User: What is the target, and where does the nanobody sit on it?
Target sequence: MRPSALQTLFALSIAGATTAQTTNDTASYLTATAIVTDTATNASALQCWQFTTPLEVPTTPGTAGALNFPFNLSTAAEYTVIPPRFDGGLHNAPQNQFVFFASGLAHVTLPHSSDEAWVVGGGNGLIVAVDTVGSGHYTNYPTDETTIALELPFENGVPPPYEVKSQGACDSRGGSQLVEG
Starting nanobody: DVQLVESGGGLVQPGGSLRLSCAASGRPFSNYIMGWFRQAPGKAREFVVAIFTGGDTADAVSLEGRFTISRDNAKNTVYLQINSLRPEDTAVYYCASVYFNFNGSLRSEGSYDYWGQGTLVTVSS

Structure prediction before any mutation:
């Protein structure tokens, strides 16, 4: 896919070996829209989180050369089947968790802000919900499709290390939740 | 790459209607969420409406349902029907697209990968 000049560089610099580990120049980071409680207002809000642990390149057969984001879970996770045209209403996150939407369409809105997030289930279906107190958020599922969600609570309620990249939902540039550092 | 070309802009009187078109080429149209934004003179570009690949839509609440998006996958075209036009609807209207596996805010310009050049709608008083 690269030009012939790139092929020359690859052939000259590294006798065909790609032994380089993830570096800061080529590291990838996971981002996700997070539903949080703003402590000043006690109201749910959206933020874009970038997790500060770079993705790892596994060496395990079957996934060698892919990217992974290891994290610790609580001992309980849920597989939830959400019927078509479901209105989840106003609620808080039951616990600090990832939510992965494997199918369907979710629409997250807030009672005290016009910020919102739309999540098409599938490869970019990951969000964070940590608004366990306060006003809560709405989730509506406005399609004729069944939505499958996995709720993945964090070990001890502690999310992986992150920084707030921006207020509001993450953008969906390039159709990926991965960014390069 | 995807190319987007808007058409159908022009001069209309208040209370009138106008239909904008956005023709897409380069990649399979059926795999893209399509949206419309507008930019009035001296204002920031603002979200109008979007349509998901399955036909469900999201619109800006402030526009009171006067803007209807539709898509024709066989023609690789998205449409914006604007009814009950008002002088404040005067703007350049932009078509935008993003791949179907969306997670984010449809209102954010940064969420969209491809943009047209825009078509001017002028509503004369």

Model: It is a small secreted protein from Botryosphaeriales fungi, possibly just one domain. The site combines strand residues, including L105, W118, V119 and V120, with loops carrying E116, N124 and D171 to G175. Numbering runs sequentially along each chain, without an antibody scheme. Every structure and effect on binding here is a model's prediction, untested by any assay.

User: What do D56V and G110E do to the nanobody?

Model: D56, in CDR2, forms a salt bridge with target R85, and the backbone of G110, in CDR3, hydrogen-bonds to target R173. The pair is predicted to be very damaging. No reliable pose emerges, so neither change can be singled out.

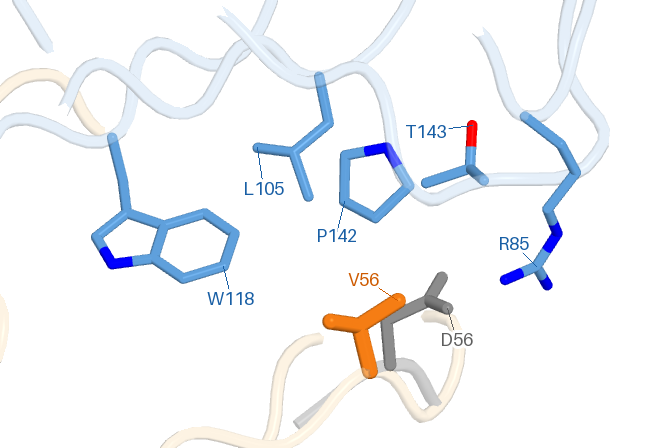
D56V beside target R85, L105 and W118, with the old side chain gray, the new one orange and target residues blue. Throughout, dashed lines are the polar contacts of just the one model drawn; only those that persist from model to model count as bonds in the text.

User: And D56I with G110H?

Model: These replace the same partners of target R85 and R173. The mutant is far less likely to bind, by the model. Its placement is uncertain, leaving open which change is responsible.

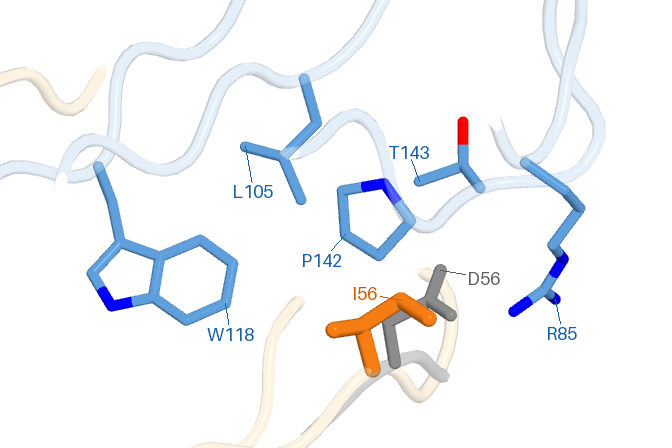
D56I near target R85, W118 and P142.

User: How about D56H and F102L?

Model: Besides D56, this alters F102 in CDR3, which rests against target W118 and S172 and shares a backbone hydrogen bond with V120. The changes are predicted to impair binding severely, with no trustworthy pose. Leucine may cover W118 less well than a ring does, but the change at 56 confounds that reading.

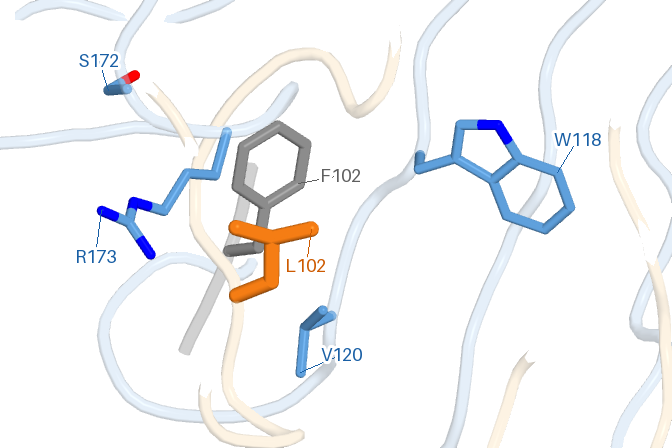
F102L with target W118, V120 and S172.

User: What happens with F52Y and L106I?

Model: F52, in CDR2, lies on target L105, W118 and V120, while L106, in CDR3, also touches W118. Together the changes are predicted to be highly damaging. The model cannot place the mutant confidently; an added hydroxyl or a shifted branch might fit this hydrophobic patch poorly.

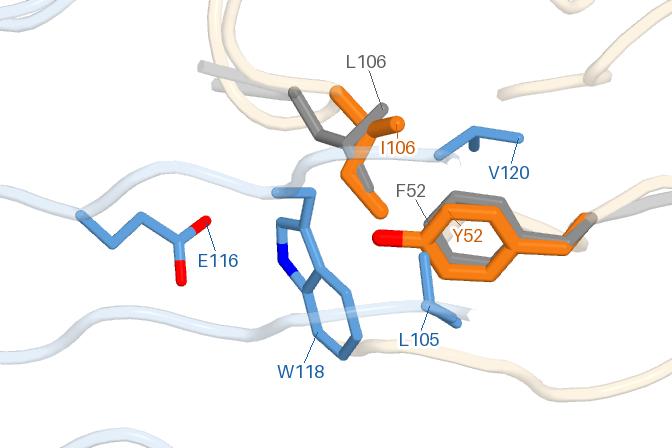
F52Y and L106I overlaid on the earlier pose, near target L105, W118 and V120.

User: What about S111T and D113G?

Model: In CDR3, S111 grazes target D171 to R173, and D113 hydrogen-bonds to the backbone of target G174. By the model, this mutant is much less likely to bind. No dependable pose appears. Glycine cannot supply that side-chain bond, though threonine could also contribute.

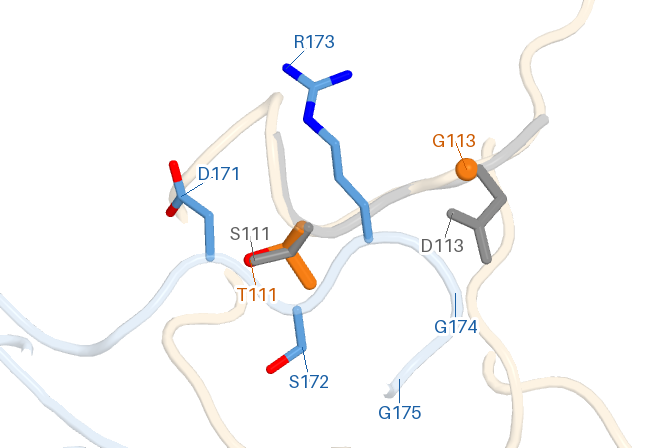
S111T and D113G along target D171 to G175.

User: And N103G?

Model: N103, in CDR3, nestles against target V119 and N124. Its side chain hydrogen-bonds to the backbones of N124 and L126, and its own backbone to S172. The change is predicted to impair binding sharply and leaves no convincing pose. The amide probably anchors the loop, which glycine would also loosen.

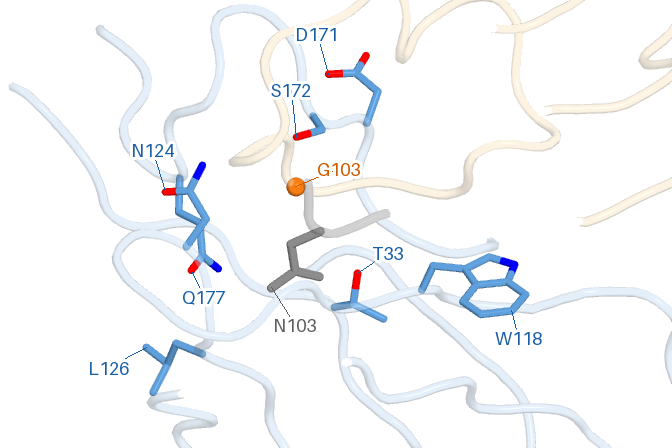
N103G overlaid on the earlier pose, among target N124, L126 and S172.

User: What do D56G, N101S and D113L do together?

Model: D56 pairs with target R85, and D113 with G174. N101, in CDR3, touches target N124, bonds to it through the main chain, and hydrogen-bonds to the backbone of G175. The trio is predicted to be very damaging. With three polar residues altered and no clear pose, the cause is unresolved.

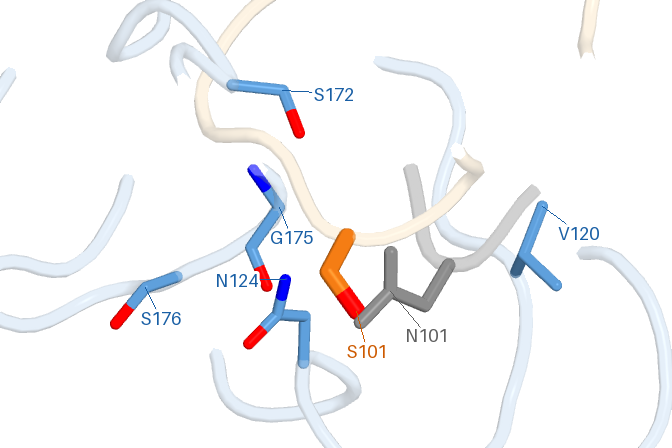
N101S overlaid on the earlier pose, near target N124, S172 and G175.

User: And N101S by itself?

Model: Only the residue touching target N124 and G175 changes. The mutant is far less likely to bind, by the model, and has no reliable pose. Serine may be too short to reach G175, a contact that could matter in this particular background.

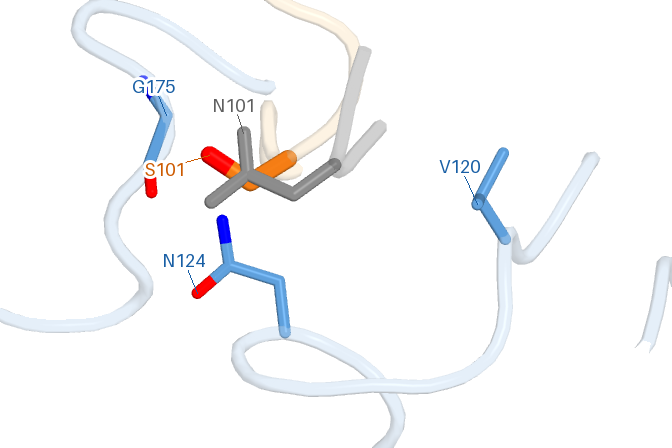
N101S superimposed on the earlier pose, with target V120, N124 and G175.

User: What does G110R do?

Model: G110 offers only its backbone hydrogen bond to target R173. The change is predicted to improve binding, and this becomes the best design so far. R110 trades that bond for a salt bridge with target D171, so a long, positive side chain seems to suit this acidic spot.

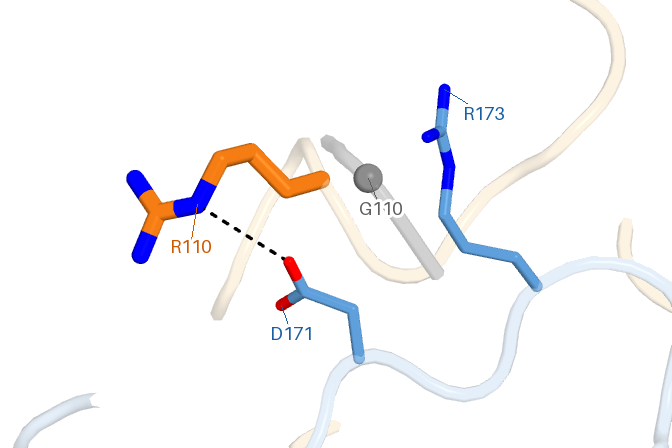
G110R beside target D171 and R173.

User: On that design, what about F52L and S111N?

Model: F52 covers target L105, W118 and V120, and S111 just brushes D171. The pair is predicted to impair binding greatly. The model finds no pose it trusts, so there are no contacts to explain why.

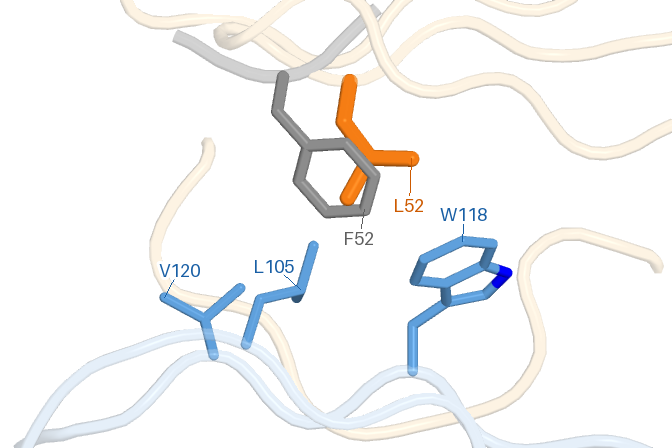
F52L with target L105, W118 and V120.

User: And F52L with D56V and N101S?

Model: F52 sits on that same patch, D56 pairs with target R85 and touches T143, and N101 bonds to N124 and G175. The combination is predicted to be advantageous and joins R110 in the best design so far.

L52 keeps target L105 and W118 but leaves V120. V56 gives up the salt bridge and settles against L105, W118 and P142. S101 loses G175 but adds a side-chain hydrogen bond to N124, while binder N103 loses its bond to S172. Leucine and valine plausibly share the hydrophobic patch well. Each change also appears in an earlier, poorly rated mutant, so context seems to matter, and none earns the credit alone.

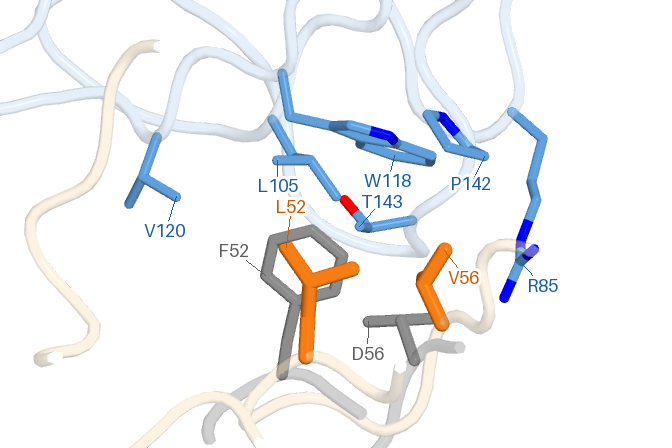
D56V and F52L near target R85, L105, W118 and P142.

User: What does S111N do there?

Model: S111 makes only glancing contact with target D171 and S172. The change is predicted to be tolerated, with about the same outcome, and is not kept. N111 hydrogen-bonds to the backbone of S172, and binder N103 regains its bond to that residue, apparently without much net benefit.

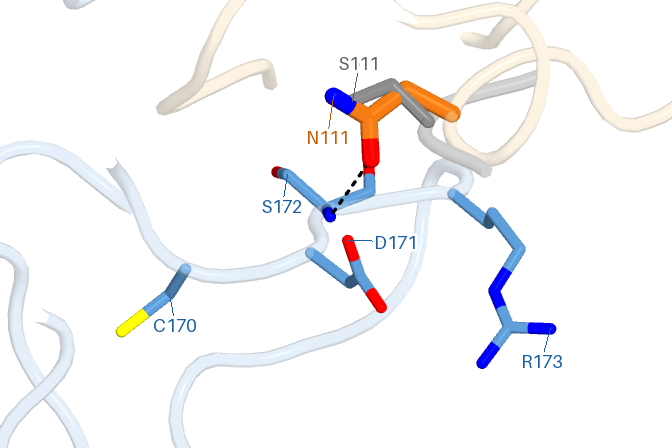
S111N beside target D171, S172 and R173.

User: And F100K together with S111N?

Model: F100, in CDR3, scarcely meets target V120, and S111 skims D171 and S172. This mutant is more likely to bind, by the model, and becomes the best design so far. N111 lies against D171 and S172 and bonds to the S172 backbone, and the N103 bond returns. Since S111N alone is neutral, the gain presumably needs K100. Yet lysine also only grazes V120, so the contacts don't explain its role.

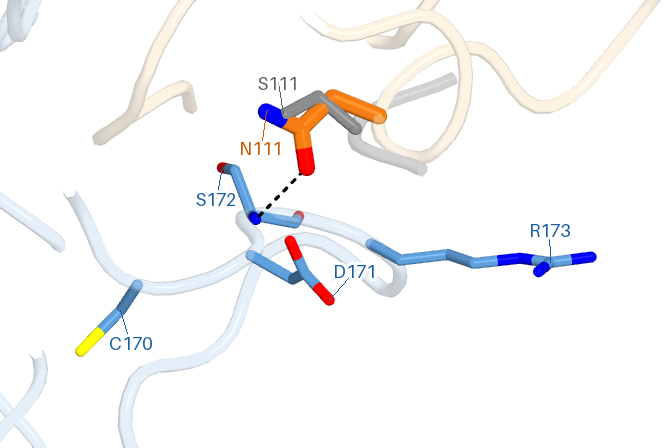
S111N with target C170 to R173.

User: How about S105N and L106M?

Model: In CDR3, S105 hydrogen-bonds to target E116, while L106 bonds to E116 through its backbone and leans on W118. The changes are predicted to be severely damaging. The nanobody shifts, and neither new residue holds a stable contact. Binder L52 leaves W118, N111 comes off S172, and D113 loses the salt bridge it has by now with R173. One or both longer side chains may disturb the loop's seating.

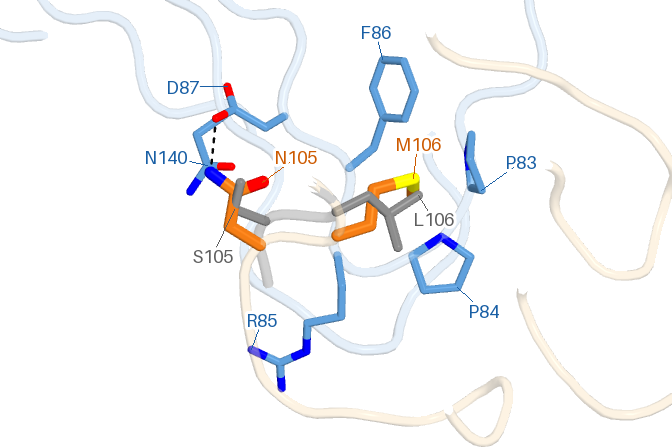
S105N and L106M with the designs superimposed, near target P83 to D87 and N140.

User: What about G104Y?

Model: G104, in CDR3, shares a backbone hydrogen bond with target W118. Tyrosine is predicted to impair binding heavily, with no credible pose. The two backbones probably lie too close to admit a ring.

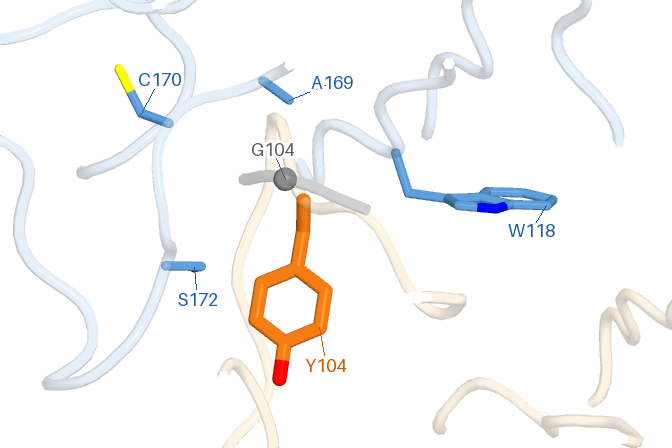
G104Y overlaid on the earlier pose, near target W118, C170 and S172.

User: And G104R?

Model: It replaces the same glycine paired with target W118. The mutant is much less likely to bind, by the model, and cannot be placed with confidence. Two chemically different large residues fare alike, suggesting a lack of room or a backbone shape that needs glycine.

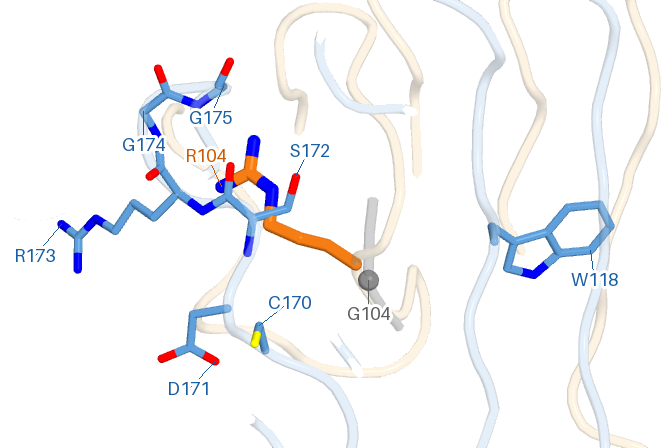
G104R overlaid on the earlier pose, near target W118 and C170 to G175.

User: Which design comes out best overall?

Model: The one carrying F52L, D56V, F100K, N101S, G110R and S111N. By the model, it is far more likely to bind than the start, and its interface is confidently predicted.
Final nanobody: DVQLVESGGGLVQPGGSLRLSCAASGRPFSNYIMGWFRQAPGKAREFVVAILTGGVTADAVSLEGRFTISRDNAKNTVYLQINSLRPEDTAVYYCASVYKSFNGSLRSERNYDYWGQGTLVTVSS

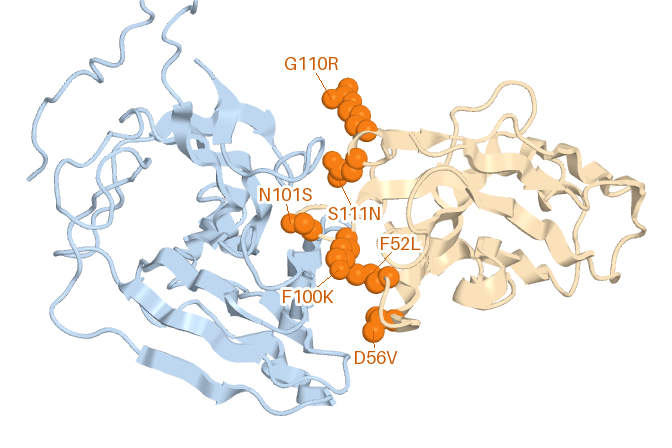
The final complex, with the target pale blue, the nanobody pale orange and changed side chains as orange spheres.

User: So what does this target want from a binder?

Model: The predictions favor a hydrophobic cover for target W118, supplied by binder L52, V56, A58, F102 and L106, with the first two also reaching target L105. They favor CDR3 backbone pairing, F102 with target V120 and G104 with W118, plus asparagine at 103 to bond to the backbones of N124 and L126.

Polar binder residues surround this core: S101 meets target N124, S105 and R107 hold E116, N111 meets S172, and D113 pairs with R173. Arginine at 110 and, alongside N111, lysine at 100 are also favored, although the R110 salt bridge is not among the final design's main contacts.

The predictions argue against bulk at 104, stripping the side chain from 103, and the combined S105N and L106M changes. Mutants altering F102 or D113 also fare poorly, though always with other changes. Positions 52, 56 and 101 are best judged together, since their favored residues help only as a group, in a design with R110.